Substitutions in a minibinder directed against an adenine methyltransferase

Target adenine methyltransferase: MRVDITSTRKKYRVIYADPPWKFSSKEATGKNRGGGVKTTNYKPLERIYPTMSIEALKGLDVGRIAHRDAALFMWATDAHIPDALELYRAWGFRYVTVAFVWSKKTINGKTVSNLAPWTLKNCELCLMGTRGRMVQYKQRNNVPQLVEAVRTRHSEKPEEVRRSIEALFGDVPRIELFARRRSPGWDYWGNEV

Starting binder, 63 residues: NEEVIREFFDLIKNAKSIKELDEYGDAFSDFLADYVDDDELKSKSAAEAQDLLFKVAEEIERQ

Structure prediction before any mutation:
Amino acid sequence: MRVDITSTRKKYRVIYADPPWKFSSKEATGKNRGGGVKTTNYKPLERIYPTMSIEALKGLDVGRIAHRDAALFMWATDAHIPDALELYRAWGFRYVTVAFVWSKKTINGKTVSNLAPWTLKNCELCLMGTRGRMVQYKQRNNVPQLVEAVRTRHSEKPEEVRRSIEALFGDVPRIELFARRRSPGWDYWGNEV
Amino acid sequence: NEEVIREFFDLIKNAKSIKELDEYGDAFSDFLADYVDDDELKSKSAAEAQDLLFKVAEEIERQ
């Protein structure tokens, strides 16, 4: 069910987020990436990748919609892991571990190989944080970390991770933040749905 | 698409940290895969970006 997280009375045991991280240069300067007197559409990256600043993300009151004992799963690209750790603290969770590693595959079954200055990029991390005592809600001991799945256009996260979270904690109230799709058994919040 | 390619090259050229280069290389690779259908343009742009990533990384580590 669609939920307005600013007004809902619901409390969630599991929160799953894929934050729309702002590019680091745009966080630091606010406007100097434009460099010139171009129109509002001179920022083509923002048209393709709508984002939120770290300050705007921290301003979301995710702690209000969480149960006292709750888990927060959060996707982060490698460059934004430090921001994700700040966001855990701002939302009232302690970072615990990397719950899932998405090993990104092409449709031909080969590993994706994205450019970077050190190692070539081929995976994304889903971090886990908790508050309270979440261990009492664990239903399974055998949920694997590695998720091998094809990268589709626009890097939509693999559906398998939702099923793995459901296997780990069972039938508890669940919400997806920044959702791009509706998923059975999940409340959702996000503009893209 | 060439305007976005130029914007990515500007991001890489002006990066102040290895963290930024890490971000921009990964994002540019995804952009080429998602939005650039011209295989020749894609291949040339990737090669140029790779060279630029190494050059800027070297500059950052020197100072």
């Amino acid at each position: 069910m669609r939920v307005d997280i600013t007004s809902t009375r619901k409390k969630y045991r599991v929160i799953y987020a894929d934050p729309p991280w702002k590019f680091s240069s745009k966080e630091a300067t606010g406007k100097n990436r434009g460099g010139g007197v171009k129109t509002t559409n001179y920022k083509p990256l923002e048209r393709i990748y709508p984002t939120m600043s770290i300050e705007a993300l921290k301003g979301l009151d995710v702690g209000r919609i969480a149960h006292r004992d709750a888990a927060l799963f959060m996707w982060a690209t490698d460059a934004h892991i430090p921001d994700a750790l700040e966001l855990y603290r701002a939302w009232g969770f302690r970072y615990v571990t990397v719950a899932f590693v998405w090993s990104k595959k092409t449709i031909n079954g080969k590993t994706v190989s994205n450019l970077a200055p050190w190692t070539l990029k081929n995976c994304e991390l889903c971090l886990m944080g908790t508050r309270g005592r979440m261990v009492q809600y664990k239903q399974r001991n055998n949920v694997p970390q590695l998720v091998e799945a094809v990268r589709t256009r626009h890097s939509e996260k693999p559906e398998e991770v939702r099923r793995s979270i459901e296997a780990l904690f069972g039938d508890v109230p669940r919400i997806e933040l920044f959702a791009r799709r509706r998923s059975p058994g999940w409340d959702y919040w996000g503009n893209e749905v | 698409n060439e305007e976005v390619i130029r914007e990515f090259f500007d991001l890489i050229k002006n990066a102040k940290s290895i963290k930024e280069l890490d971000e921009y290389g990964d994002a540019f690779s995804d952009f080429l895969a998602d939005y650039v259908d011209d295989d020749e343009l894609k291949s040339k742009s990737a090669a140029e970006a790779q060279d630029l990533l190494f050059k800027v990384a070297e500059e950052i580590e020197r100072q």

The site consists mainly of target loops, including those bearing Phe23, Asn114 to Trp118 and Arg151 to Ser155, together with a helical patch at Pro44, Leu45 and Ile48. Binder helix 1 lies against that patch, helix 2 runs across the loops, and helix 3 meets target Leu115, Ala116 and Trp118. All structures and effects on binding described here come from computation, with no experimental measurement. Each design modifies, and is compared with, the best so far, termed the incumbent.

1. E7D+A27L+Q50R, one substitution per helix, is predicted to be neutral. Asp7 stays against target Leu45 but lacks the salt bridge that the longer glutamate makes with target Lys26. Leu27 adds target Tyr49 to its contact with Phe23, and Arg50, like glutamine, rests on target Leu115. Gains and losses may cancel, and the starting binder remains the incumbent.

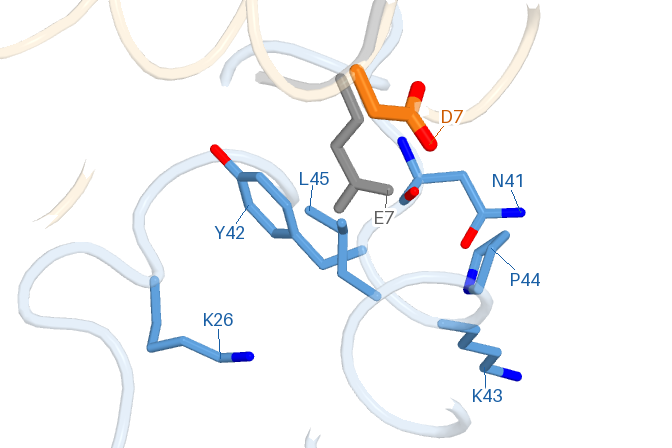
E7D near target Lys26 and Leu45, with the old side chain gray, the new one orange and target residues blue. Each close-up shows one of several predicted models, with close polar atoms joined by dashes; only those that persist from model to model count as bonds in the text.

2. D22E+A57M, in helices 2 and 3, is predicted to strengthen binding. Glu22 keeps the salt bridge to target Lys121, remains near the like-charged Asp78, and adds packing on Pro117. Whereas Ala57 only grazes target Pro117, Met57 lies against both it and Trp118. Binder Lys19 also pairs with target Asp83, although binder Ile18 leaves Trp118. Longer side chains plausibly cover the proline and tryptophan rings better, but their contributions cannot be separated. This design becomes the incumbent.

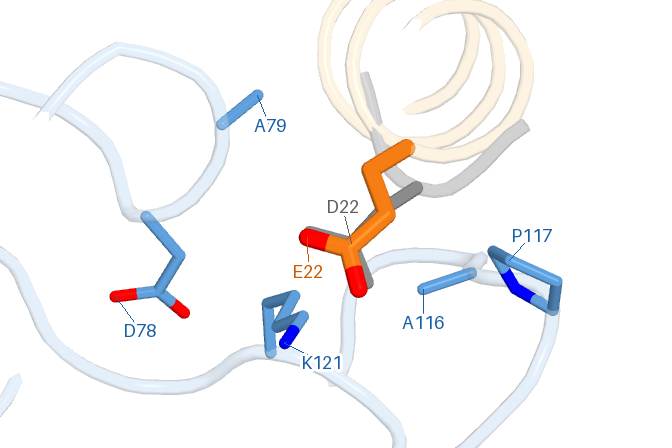
D22E with target Asp78, Pro117 and Lys121.

3. With D30P+D34N, both in helix 2, predicted affinity decreases sharply. Both salt bridges to target Arg151 disappear, as do the hydrogen bonds from position 30 to target Asn114 and Ser155, while Asn34 still engages target Arg153. Binder Asp26 also loses its bonds to target Asn114 and Leu115, suggesting that proline, which lacks a backbone amide hydrogen, disturbs the helix.

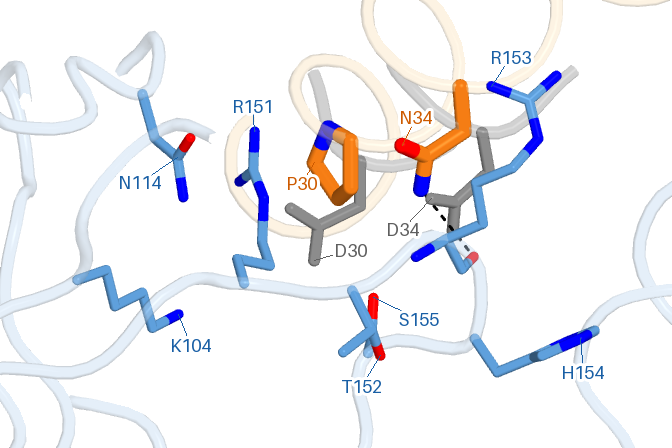
D30P+D34N with target Asn114, Arg151, Arg153 and Ser155.

4. E23H+S29N+A46P, in helices 2 and 3, is predicted to be severely damaging. The binder cannot be placed reliably, so the new contacts are unknown. In the incumbent, Glu23 hydrogen-bonds to target Ser24 and His80, Ser29 bonds to the backbone of target Leu115, and Ala46 is marginal. Loss of the glutamate network or a proline within helix 3 could each contribute.

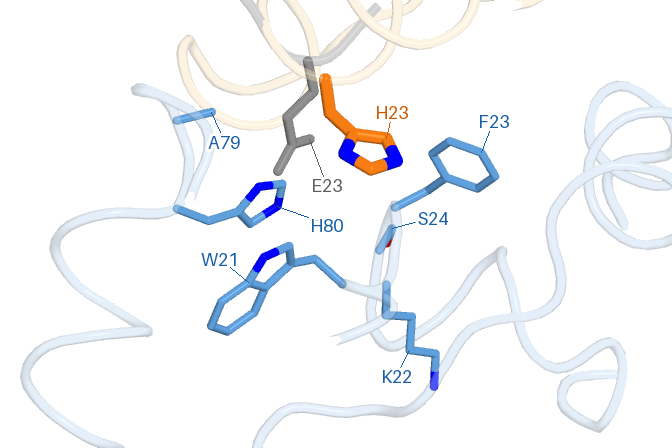
E23H near target Phe23, Ser24 and His80.

5. E22P+E23K, in helix 2, is predicted to destabilize the complex greatly. Again no dependable binding geometry emerges. The substitutions remove the carboxylates that engage target Lys121, Ser24 and His80; proline cannot form a salt bridge, and the charged amine of lysine cannot accept hydrogen bonds.

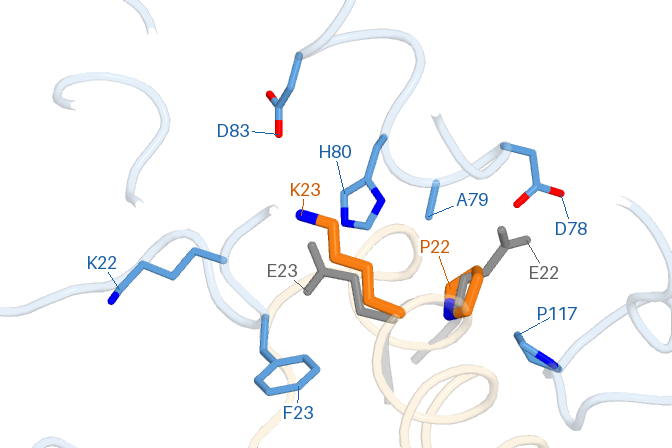
E22P+E23K near target Asp78, His80 and Pro117.

6. E7T+A33R+Q50L, spread over all three helices, is predicted to be advantageous. Ala33 scarcely reaches target Arg151, but Arg33 packs against it despite their like charges, and hydrogen-bonds to target Asn114 and the Ser113 backbone. Nearby binder Asp30 and Asp34 may offset the repulsion. Thr7 and Leu50 retain the contacts with target Leu45 and Leu115, respectively, offering less polar surfaces that should suit leucine. No single substitution can be credited, and all three enter the new incumbent.

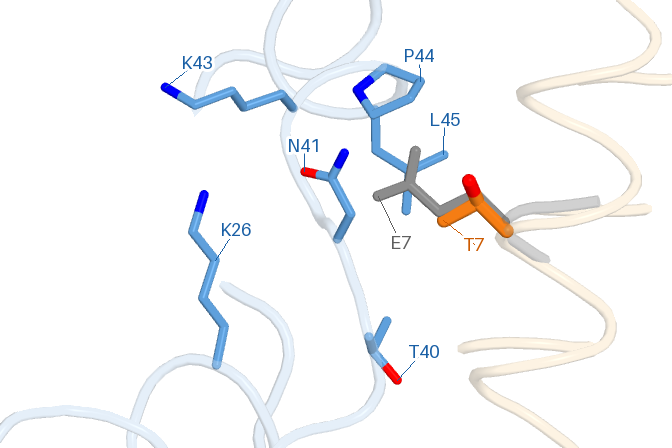
E7T near target Pro44 and Leu45.

7. V4R+L21I+A49V, one in each helix, is predicted to weaken binding. Val4 packs on target Ile48, whereas Arg4 merely brushes target Asn41. Ile21 preserves the contact with target Pro117, and Val49 meets target Leu115 more fully than alanine does. The lost nonpolar contact at position 4 is the most visible cost.

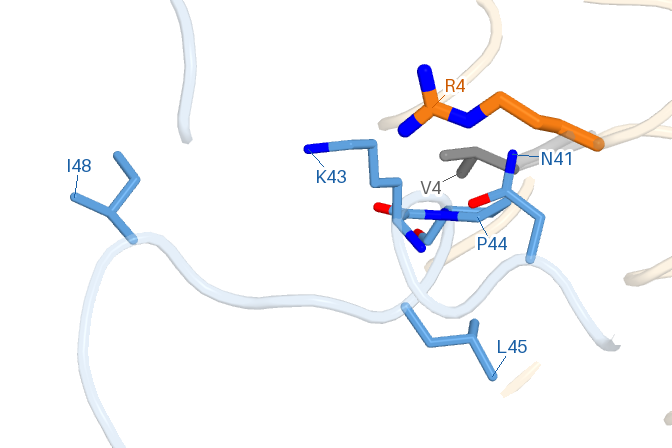
V4R with target Asn41, Leu45 and Ile48.

8. D30N+R33F+A47S, in helices 2 and 3, is predicted to be tolerated, with no clear gain. Asn30 keeps the hydrogen bonds to target Asn114 and Ser155, although neither it nor binder Asp34 now forms a salt bridge with target Arg151. Phe33 exchanges hydrogen bonding for packing along target Arg151 to Arg153, and binder Asp37 pairs with Arg153, perhaps in compensation. Position 47 stays clear of the target. The incumbent is retained.

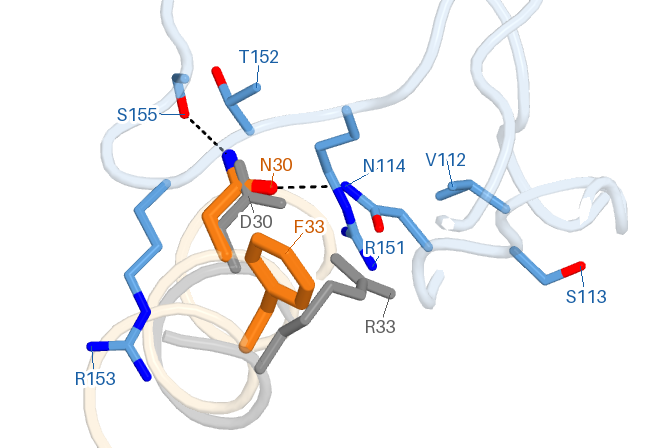
D30N+R33F with target Asn114, Arg151, Arg153 and Ser155.

9. V4T+A49E, in helices 1 and 3, is predicted to be strongly deleterious. Thr4 still contacts target Ile48, and Glu49 now presses on target Leu115. Elsewhere, binder Tyr35 loses its hydrogen bond to target His154. Placing a hydroxyl and a carboxylate against nonpolar side chains is probably costly, although the contacts do not fully explain so large an effect.

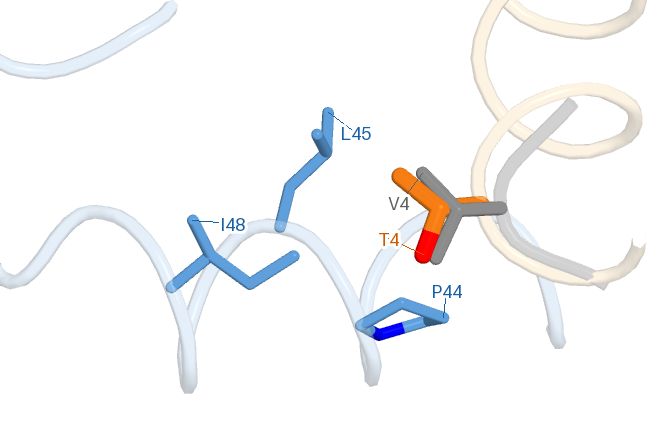
V4T with target Pro44, Leu45 and Ile48.

10. For E23G+Y24P, in helix 2, predicted affinity decreases. Gly23 gives up the hydrogen bonds to target Ser24 and His80, and Pro24 lacks the tyrosine's packing on target Phe23 and its bond to Ser25. Both new residues also favor helices poorly. Contacts gained by helix 1, including binder Glu3 with target Arg47, apparently do not compensate.

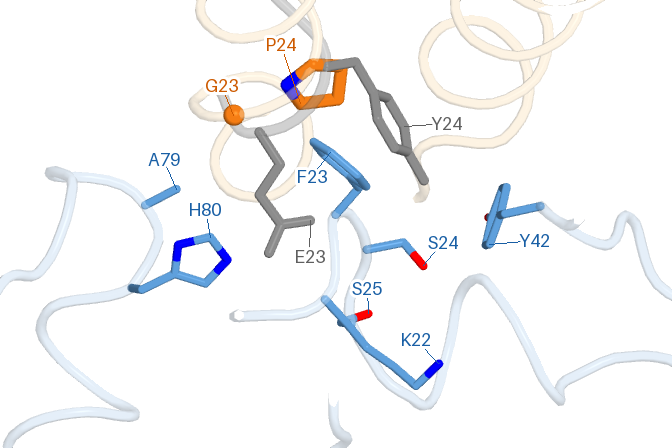
E23G+Y24P with target Phe23, Ser24, Ser25 and His80.

11. E3D+E20D+E23K, in helices 1 and 2, is predicted to be damaging. The shorter Asp3 no longer reaches target Pro44, and position 20 remains peripheral. Lys23 lies against target Ala79 and His80 but makes none of the glutamate's hydrogen bonds. The milder decline than in design 5 suggests that Lys23 alone does not account for that result.

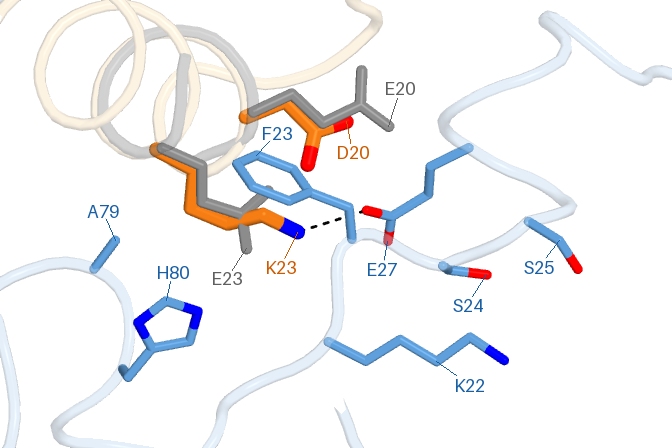
E20D+E23K with target Ser24, Glu27, Ala79 and His80.

12. E22S+S29N+A49M, in helices 2 and 3, is predicted to weaken binding substantially. Ser22 reduces the salt bridge with target Lys121 to a hydrogen bond, and both it and binder Leu21 cease to pack on target Pro117. Asn29 keeps the serine's contacts, while Met49 adds bulk against target Leu115. Binder Asp26 now pairs with target Lys121 and abandons Asn114 and the Leu115 backbone, suggesting a poorer seating on this loop.

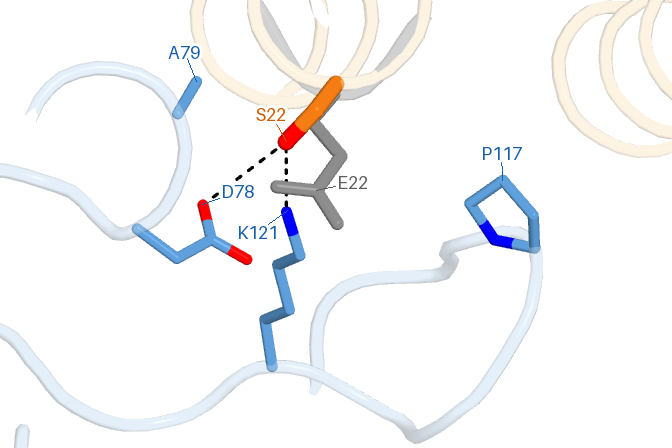
E22S with target Pro117 and Lys121.

13. L11I+F28Y+D34E, in helices 1 and 2, is predicted to destabilize the complex. Glu34 retains the salt bridge to target Arg151 but loses the hydrogen bonds to target Arg153 and His154, so the shorter aspartate may fit this loop better. Ile11 adds target Leu45 to its contacts with Thr40 and Tyr42. Position 28 hardly meets target Leu115 with either ring.

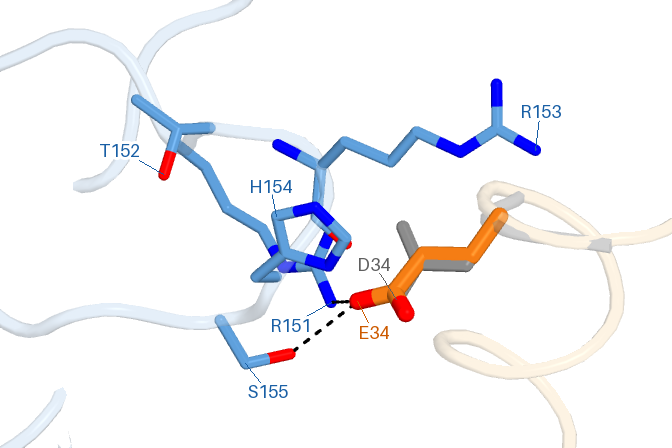
D34E with target Arg151, Arg153 and His154.

14. D10T+F28W, in helices 1 and 2, is predicted to be deleterious. Thr10 loses only a glancing contact with target Thr40, and Trp28, like phenylalanine, just skims target Leu115. The interface contacts offer little explanation; the larger ring might disturb the binder's own packing.

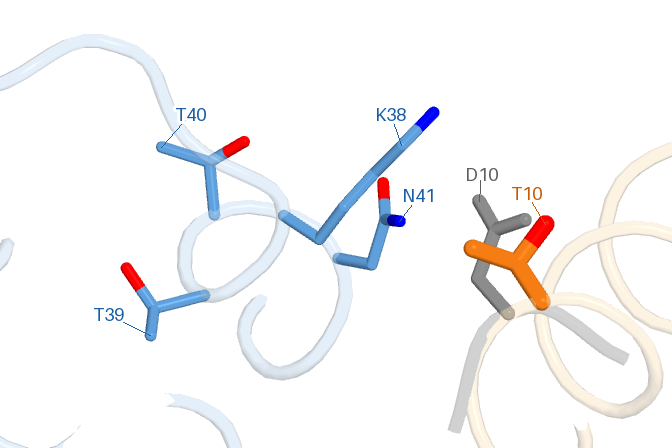
D10T near target Thr40.

15. V4A+D26E+L50I, one per helix, lowers predicted affinity. Ala4 is apparently too small to maintain packing on target Ile48. Glu26 preserves the bonds to target Asn114 and Leu115 and gains a salt bridge to Lys104, but also approaches the like-charged target Glu124, which may cancel the benefit. Ile50 remains on target Leu115.

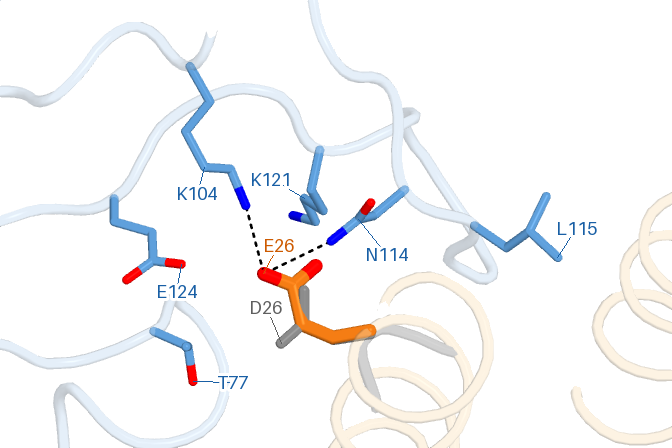
D26E with target Lys104, Asn114, Leu115 and Glu124.

16. T7H+E20H, in helices 1 and 2, is predicted to weaken binding. His7 contacts target Pro44 in place of Leu45, while His20 stays at the margin near target Ser24. Binder Glu23 stops packing on target Phe23 and Ser24, so the cost may arise partly from a shift of neighboring residues.

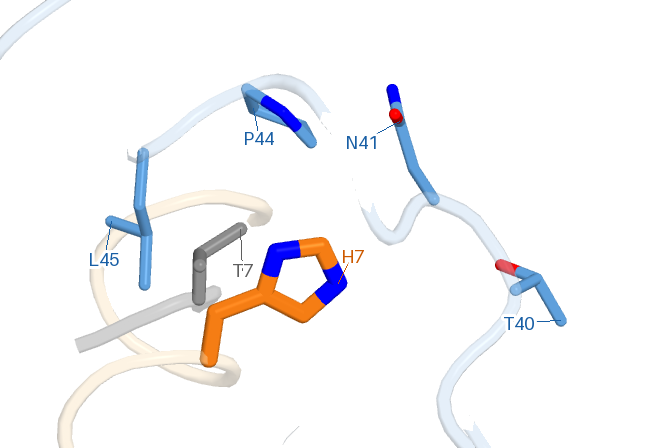
T7H with target Pro44 and Leu45.

17. D10Y+L53P, in helices 1 and 3, is predicted to be highly damaging. Unlike the marginal aspartate, Tyr10 hydrogen-bonds to target Glu27 and packs on it and Tyr42. Pro53 touches target Ala116 and Pro117 but gives up the leucine's contact with Leu115. That loss, with likely distortion of helix 3, may outweigh the added contacts.

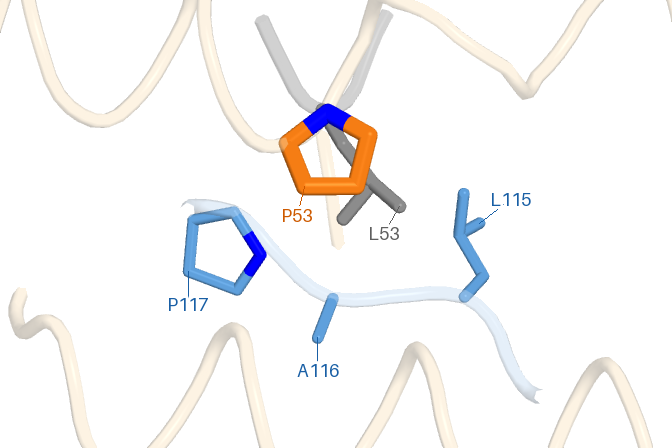
L53P with target Leu115, Ala116 and Pro117.

The best binder overall is design 6, which carries E7T+D22E+A33R+Q50L+A57M. Its interface is modelled with confidence, and it is predicted to bind much more strongly than the starting binder.

Final binder: NEEVIRTFFDLIKNAKSIKELEEYGDAFSDFLRDYVDDDELKSKSAAEALDLLFKVMEEIERQ

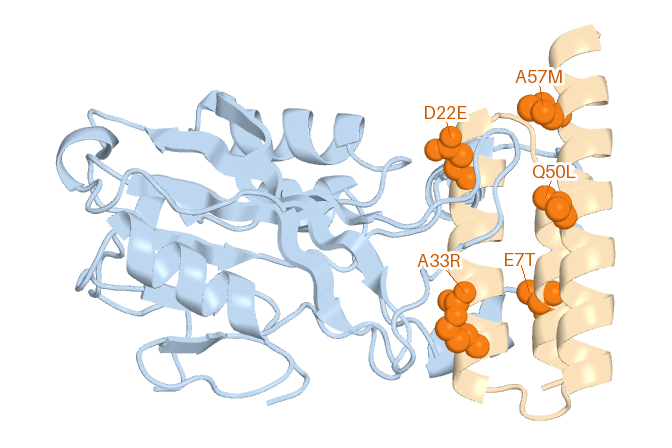
The final complex, with the target pale blue, the binder pale orange and side chains that differ from the start as orange spheres.

Because substitutions were always combined, preferences at individual positions are inferences. The predictions favor a largely acidic, hydrogen-bonding face on helix 2: Glu22 against target Pro117 and Lys121, Glu23 against Ser24 and His80, Asp26 and Ser29 against Asn114 and Leu115, and Asp34 against Arg151 to His154. Binder positions 30 and 33 accept either Asp with Arg or Asn with Phe, so the salt bridges to target Arg151 appear replaceable.

Around this face, the predictions favor nonpolar packing: binder Val4 and Tyr35 on target Ile48, Phe8 on Leu45, Tyr24 on Phe23, Leu50 and Leu53 on Leu115, and Met57 on Pro117 and Trp118. They disfavor designs that put proline in a helix, replace binder Glu23 or Val4, enlarge binder Ala49 or Phe28, or break the backbone hydrogen bond between binder Asp26 and target Leu115.